# Designing a minibinder against a bacterial nucleotidyl transferase domain

The target is a bacterial polymerase nucleotidyl transferase domain-containing protein, and the sequence used here may be just one domain of it.

Target sequence: MKYTTKNWIDTANYDIKTAVAETRQTIKSIIRKYICNLASLGISIQKVILFGSYANGTFTKDSDIDIAVISNEFEKMRLWDKAKYLGRAARGIPYPIEAIGVSPSEFEKSRQGTLIDEVKRNGIEIQI

The starting design is a helical minibinder of 64 residues: MMTIREHFEKIAEAVRAKAGLSPRSLLERTERYLRENEDEEEDEDVNLAIRIIINFLELELESQ

Backbone model:
């Protein structure tokens, strides 16, 4: 039988600094897994931006994690091809991720009032 | 398979069990921690994690 490793939280020891570190790592690991899956499909990501309810602290129990993934590979890709890769990359991730795929050109040239503009104004870049 | 919400519920339960504090007291402590650490600009990820914990605790309070 293999030794079960449990999070220090299961030992009933807690402080806020440790909880923050664990939360930070959990969020980053979920996003990094998704990015790693995209990379395995040939989509190398240059920038990842968290936006929406998780970024502004208004999520509910039913909220998805909203991310924008910026890649050169999206510059000449048709919309349904993007959706295919984004959907495949979500396989095996135990949380609902809503990803949008954005080319660097779309990101730089976004117009006011668009979703990409909201991402630029209100999003939080995640270091990958 | 554990969701991110289930992860945060586990954290909140451990905080309440260990500290013996009310959900409101936990929220107030967490908000204080955020204010004391916001000037560490290099750790936007840390500030994000704190805000997520705060929102989770607020949801717990509203469900009481």

The site runs along the target's helical stretch from I9 to I30 and takes in the neighbouring segment from Y54 to K61, plus loops around P94 and I126. It offers hydrophobic side chains such as I16, V20, I27 and F59 alongside the positively charged R24 and K28. In the starting model, the binder's third helix lies across the middle of the site, flanked by contacts from its first and second helices.

All structures and effects on binding here are computed, not measured, and the predictions may be mistaken. Mutations always refer to the binder, and each mutant is made from, and compared with, the best design so far.

## F8R, K10R, D45E and A49E

With F8R, K10R, D45E and A49E, the modelled interface deteriorates, and the mutant has no reliable placement. Beforehand, binder F8 rests on target T23, binder D45 forms salt bridges with target R24 and K28, and binder A49 sits against target V20, T23 and R24. Binder K10 only grazes target I9. K10R and D45E preserve charge, so the likelier trouble is the new charges at the packed positions 8 and 49, though neither is tested alone. The starting design stays.

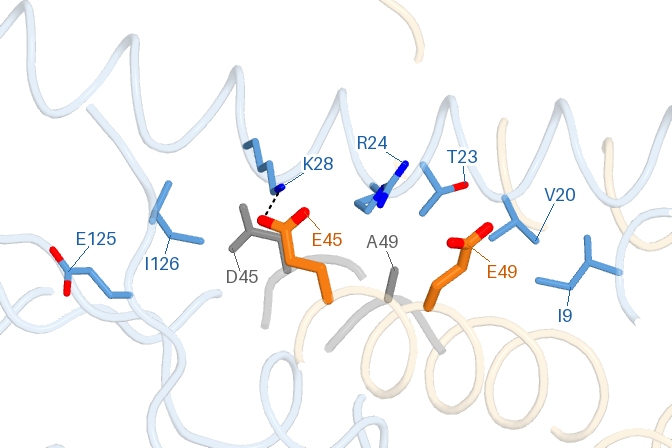
D45E and A49E near target V20, T23, R24 and K28, with old side chains in gray, new ones in orange and target residues in blue. Each close-up shows one of several predicted models, with close polar atoms joined by dashes; the text follows the consensus of the predictions, so the two can differ.

## A14V

A14V leaves the modelled interface about level. Binder A14, in the first helix, only brushes target I9, so there is little contact to lose. The mutant's pose is too uncertain to show whether the larger valine adds any, and it is not kept.

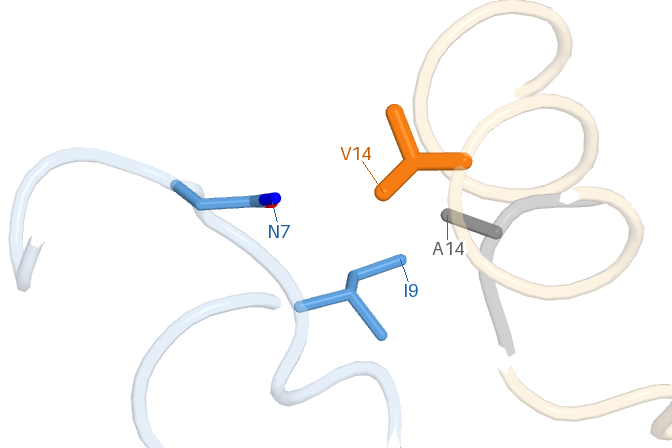
A14V beside target N7 and I9.

## T3S, I11T, D45E and V46D

The modelled interface improves with T3S, I11T, D45E and V46D. At the start of the third helix, binder V46 merely leans on target R24, whereas D46 forms a salt bridge with it and touches target V20. The longer E45 keeps the salt bridge to target K28, though not to R24, and reaches target I126 and the backbone of Q127, where it makes a hydrogen bond.

Binder S3 meets target Y95, and position 11 shifts from target Y14 to A19. Binder K18 also gains a salt bridge with target D15. Acids facing a basic patch are a plausible source of the gain, but credit cannot be divided. All four mutations are carried forward.

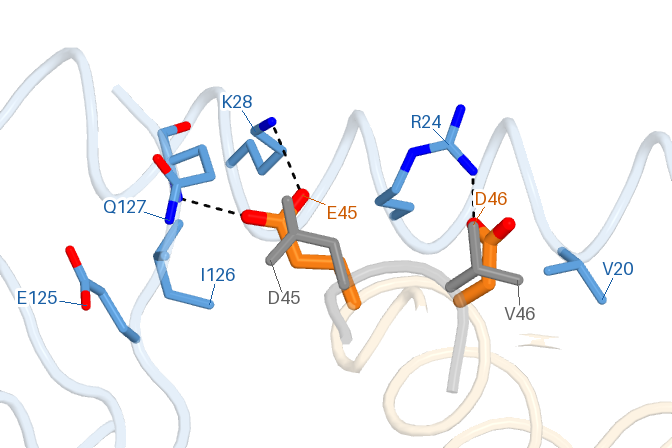
D45E and V46D with target V20, R24, K28, I126 and Q127.

## M2R, F8H, I52L and N55V

Combining M2R, F8H, I52L and N55V makes the modelled interface deteriorate sharply, leaving no dependable pose. Binder M2 has no lasting contact to give up, but binder F8 and I52 both cover target T23 and I27, and binder N55 hydrogen-bonds to the backbone of target G57 and F59. Valine's side chain cannot make those bonds, histidine is more polar than phenylalanine, and leucine branches differently from isoleucine. Any of these could contribute, and the mutant is dropped.

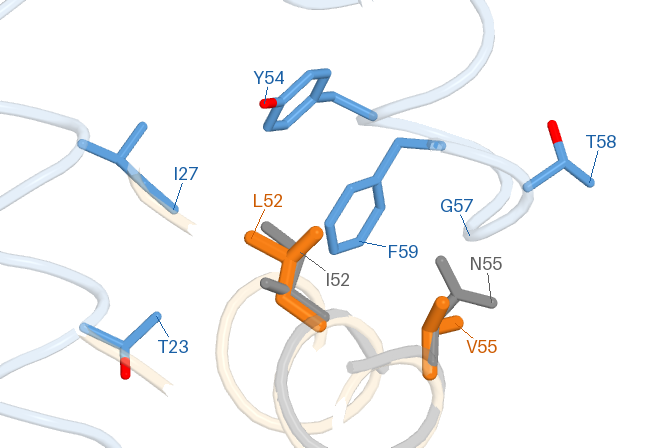
I52L and N55V with target T23, I27, G57 and F59.

## D46N, A49G and I52F

D46N, A49G and I52F bring a large deterioration in the modelled interface, with no convincing placement. Asparagine lacks the charge that pairs binder D46 with target R24. Glycine removes the methyl group lying against target V20, T23 and R24, and tends to loosen a helix. Phenylalanine may be too bulky for the space among target T23, I27 and F59. None is kept.

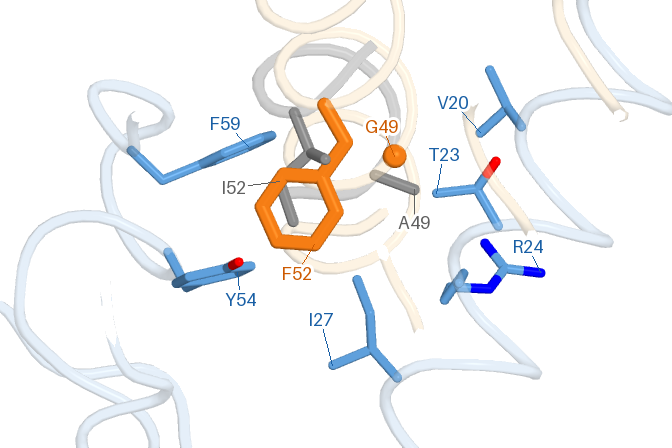
I52F and A49G with target V20, T23, R24, I27 and F59.

## N55R

On its own, N55R improves the modelled interface. Arginine still lies along target G57 and F59 and keeps the hydrogen bond to the F59 backbone, although the one to G57 goes. A helical turn further on, binder L59 gains contact with target F59 and T60. The long, flexible side chain may let this end of the helix settle against the target loop while still donating a hydrogen bond. R55 joins the best design so far.

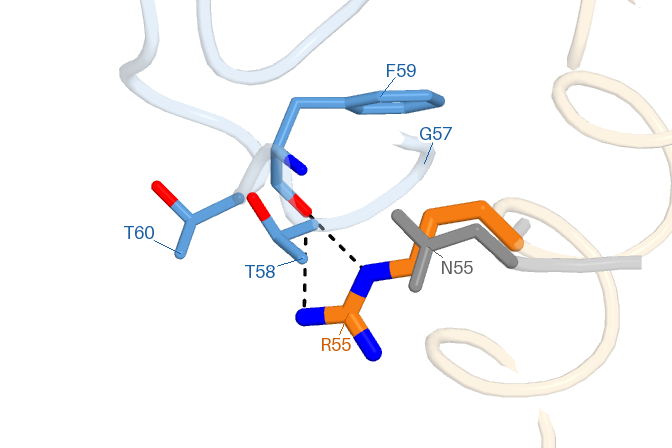
N55R beside target G57, T58, F59 and T60.

## M1S and A49G

The modelled interface deteriorates severely under M1S and A49G, and the pose becomes uncertain. Binder M1 touches target K33 and P94 from the tip of the chain, while binder A49 sits centrally against target V20, T23 and R24. This is the second heavy loss involving A49G, which suggests that the methyl group or alanine's helix stability matters. The mutant is set aside.

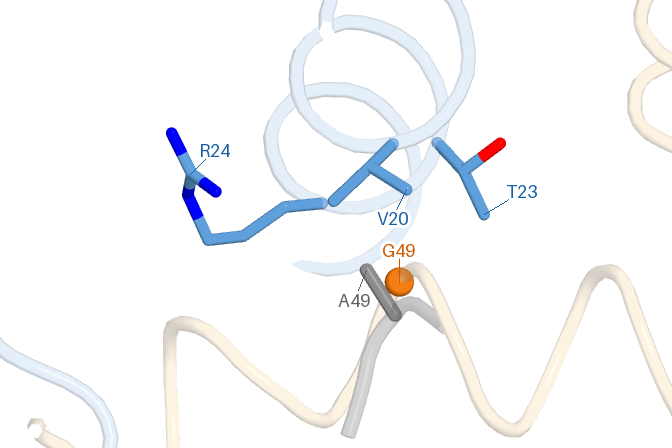
A49G facing target V20, T23 and R24.

## E36Q

E36Q makes no appreciable difference to the modelled interface. Neither glutamate nor glutamine holds a steady target contact from this spot in the second helix. Some contacts elsewhere fade, including binder I4 with target I27 and binder E45 with target K28, without evident cost. E36 stays.

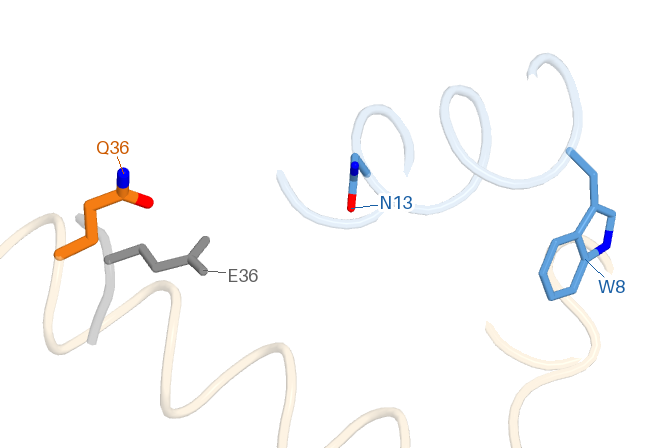
E36Q with target W8 and N13.

## R5D and E9D

With R5D and E9D, the modelled interface is essentially unchanged. Binder R5 hydrogen-bonds to the backbone of target K61, while D5 touches target Y95 instead, and binder H7 gains a hydrogen bond to target T23. Position 9 stays out of contact. The exchanges seem to balance, and neither mutation is retained.

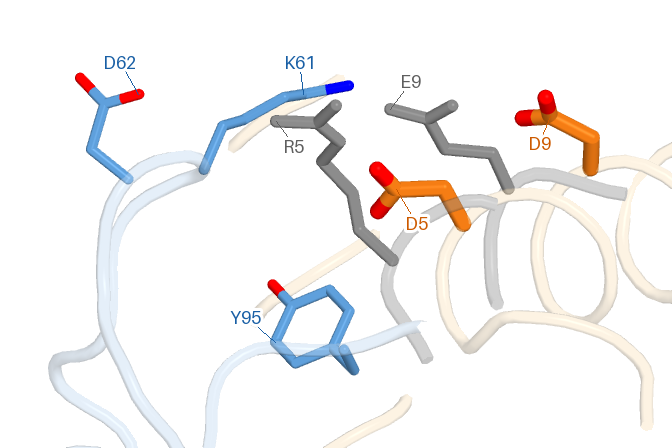
R5D and E9D with target K61, D62 and Y95.

## E9R, D46S and I52L

E9R, D46S and I52L cause the modelled interface to deteriorate. Binder position 9 again touches nothing steadily. S46 loses the salt bridge with target R24 and hardly reaches target V20. L52 still meets target T23, Y54 and F59 but loses I27, suggesting that side-chain shape matters here as well as hydrophobicity. Either loss could explain the result, and the mutant is discarded.

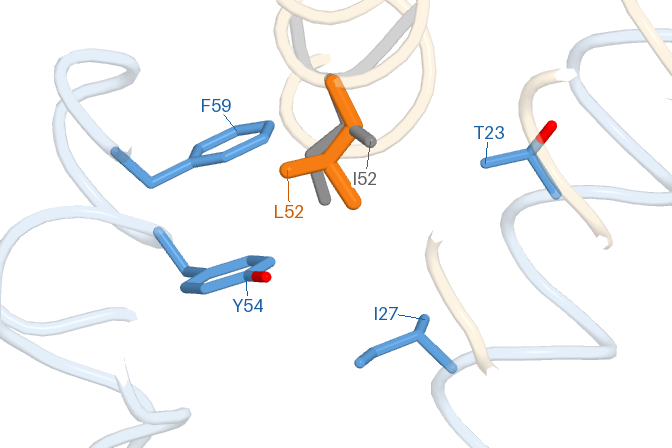
I52L among target T23, I27, Y54 and F59.

## R29Y, E45L, R51F and L59I

After R29Y, E45L, R51F and L59I, the modelled interface deteriorates greatly and no trustworthy pose remains. Leucine can replace neither binder E45's salt bridges, now to both target R24 and K28, nor its hydrogen bond to the Q127 backbone. That is the clearest chemical loss, but the other mutations also disturb contacts: binder R29 with target A12, binder L59 with target F59 and T60, and binder R51's faint touch on target A55 and I124. All are dropped.

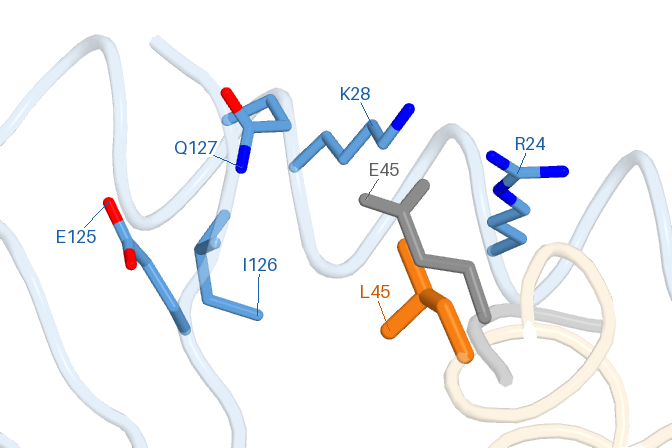
E45L with target R24, K28, I126 and Q127.

## A49S and I52D

The pair A49S and I52D produces a steep deterioration in the modelled interface, and the binder cannot be placed with confidence. Serine adds a hydroxyl where alanine meets target V20, T23 and R24. Aspartate puts a charge where isoleucine nestles among target T23, I27, Y54 and F59. Burying polar groups without partners is costly, which probably applies here. Binder A49 and I52 stay.

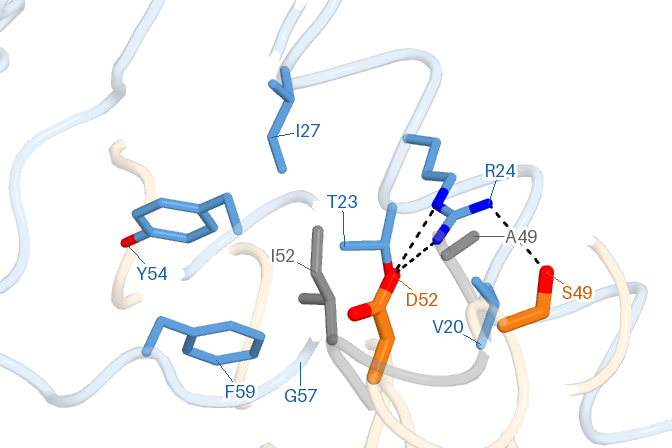
I52D and A49S with target V20, T23, R24, I27, Y54 and F59.

## F8I and I53L

F8I and I53L together improve the modelled interface. Both stay hydrophobic, yet both touch less: binder I8 keeps target T23 but loses I27, and binder L53 keeps target A19 but loses V20 and T23. Elsewhere, binder T11, Y33 and E45 gain contact with target E22, V20 and Q127 respectively, while binder R5 and H7 lose hydrogen bonds. These contacts do not clearly explain the gain. Both mutations are carried forward.

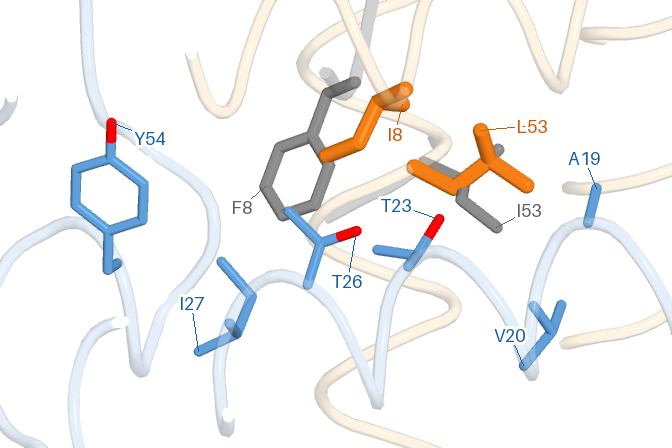
I53L and F8I with target A19, V20, T23 and I27.

## M1S, I4V and A19M

The modelled interface improves when M1S, I4V and A19M are introduced. Binder A19 scarcely reaches target D15, but methionine's length lets it lie against target A12 and D15. The smaller V4 keeps target I30 and Y95 and trades I27 for T26. Binder position 1 only skims target P94, before and after. All three are kept, and since M1S is tolerated here, A49G looks the likelier cause of their earlier joint loss.

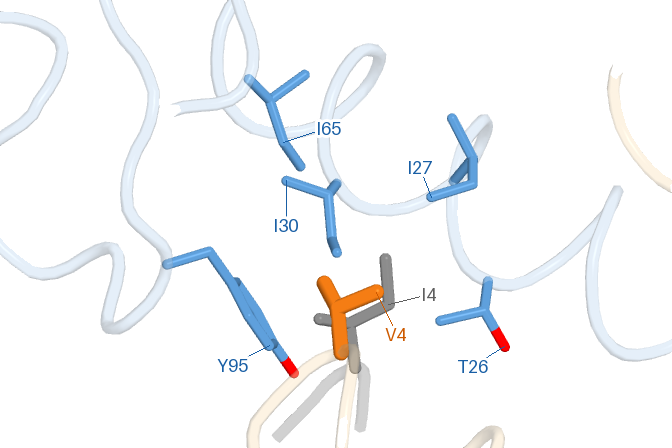
I4V with target T26, I27, I30 and Y95.

## L26M and E36Q

For L26M and E36Q, the modelled interface holds steady. Binder M26 makes fuller contact with target I16 than leucine does, while Q36 gives up a faint contact with target N13. Binder L53 gains target V20, but binder M19 loses target A12. The contacts appear to be redistributed without net benefit, and the best design so far stands.

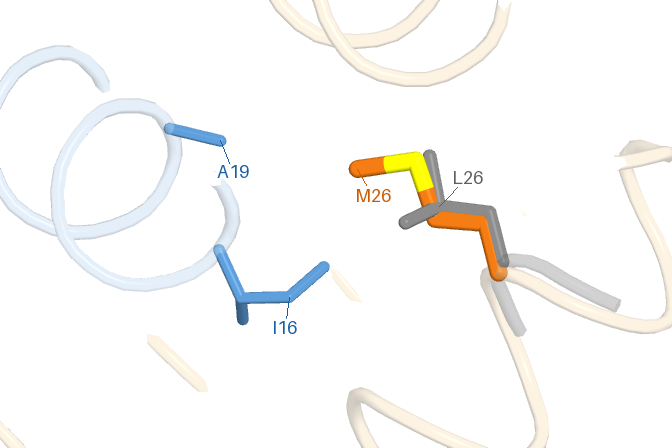
L26M beside target I16 and A19.

## T30R, R55M, F56I and L59M

T30R, R55M, F56I and L59M make the modelled interface deteriorate drastically, with no reliable pose. Binder R55, F56 and L59 all touch target F59, so its surroundings change at once. Methionine at 55 cannot supply arginine's hydrogen bond to the target backbone, and isoleucine removes the aromatic ring at 56. T30R also sets a large charged group near the hydrophobic target I16. The cause cannot be isolated, and none is retained.

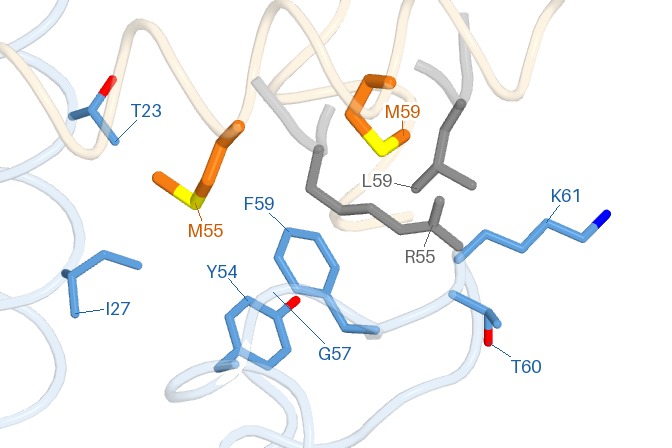
R55M and L59M, laid onto the earlier design's pose, with target G57, F59, T60 and K61.

## V15L and L59F

With V15L and L59F, the modelled interface improves. Binder V15 only grazes target D15 and A19, whereas leucine rests on both and on I16. Binder F59 keeps leucine's contacts with target F59 and T60 and extends to K61. Binder I8 also gains target T26 and I27, and binder M19 gains target I16, though binder T11 and R55 each lose some packing. The larger hydrophobic side chains probably fill space left open before. Both are kept.

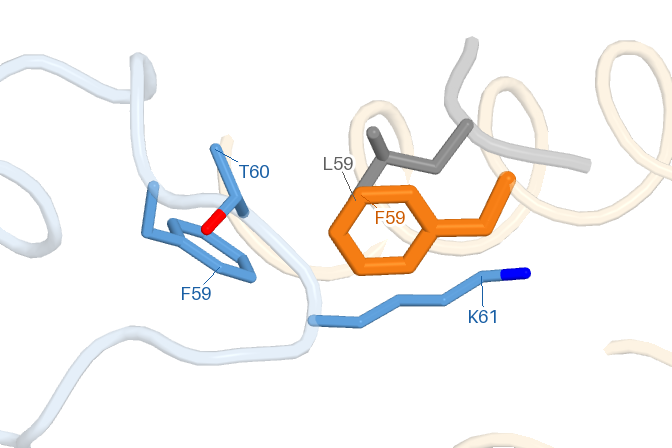
Binder L59F with target F59, T60 and K61.

## The resulting design

The V15L and L59F mutant is the best design overall: SMSVREHIEKTAEALRAKMGLSPRSLLERTERYLRENEDEEEDEEDNLAIRILIRFLEFELESQ

It carries M1S, T3S, I4V, F8I, I11T, V15L, A19M, D45E, V46D, I53L, N55R and L59F. Its modelled interface is greatly improved over the start and is predicted with confidence.

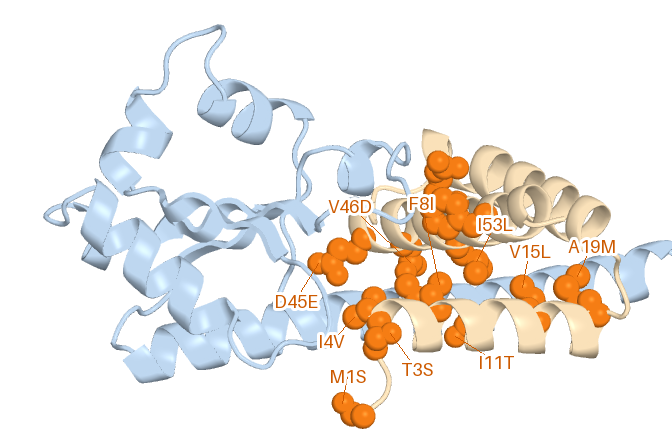
The final complex, with the target in pale blue, the binder in pale orange and side chains that differ from the start as orange spheres.

## What the predictions favor

At the centre, the predictions favor a close-fitting nonpolar helix face: a small alanine at binder 49 against target V20, T23 and R24, and isoleucine at binder 52 among target T23, I27, Y54 and F59. Every mutant altering either position fares worse, although each carries other mutations too.

Target R24 and K28 are best met by acids, here binder E45 and D46, supported by D43. At the other end of that helix, the models favor a hydrogen-bond donor at binder 55 for the backbone of target F59, with arginine outperforming asparagine. Phenylalanines at binder 56 and 59 cover the same target residue.

Along the first helix, aliphatic side chains at binder 4 and 8 suit the surface around target T26, and longer ones at 15 and 19 reach target D15 and I16. Mutations at binder 14, 26 and 36 offer little predicted gain.

The predictions argue against charged or polar groups at binder 8, 49 and 52, glycine at 49, a different hydrophobic shape at 52, neutral residues at 45 or 46, and a nonpolar side chain at 55.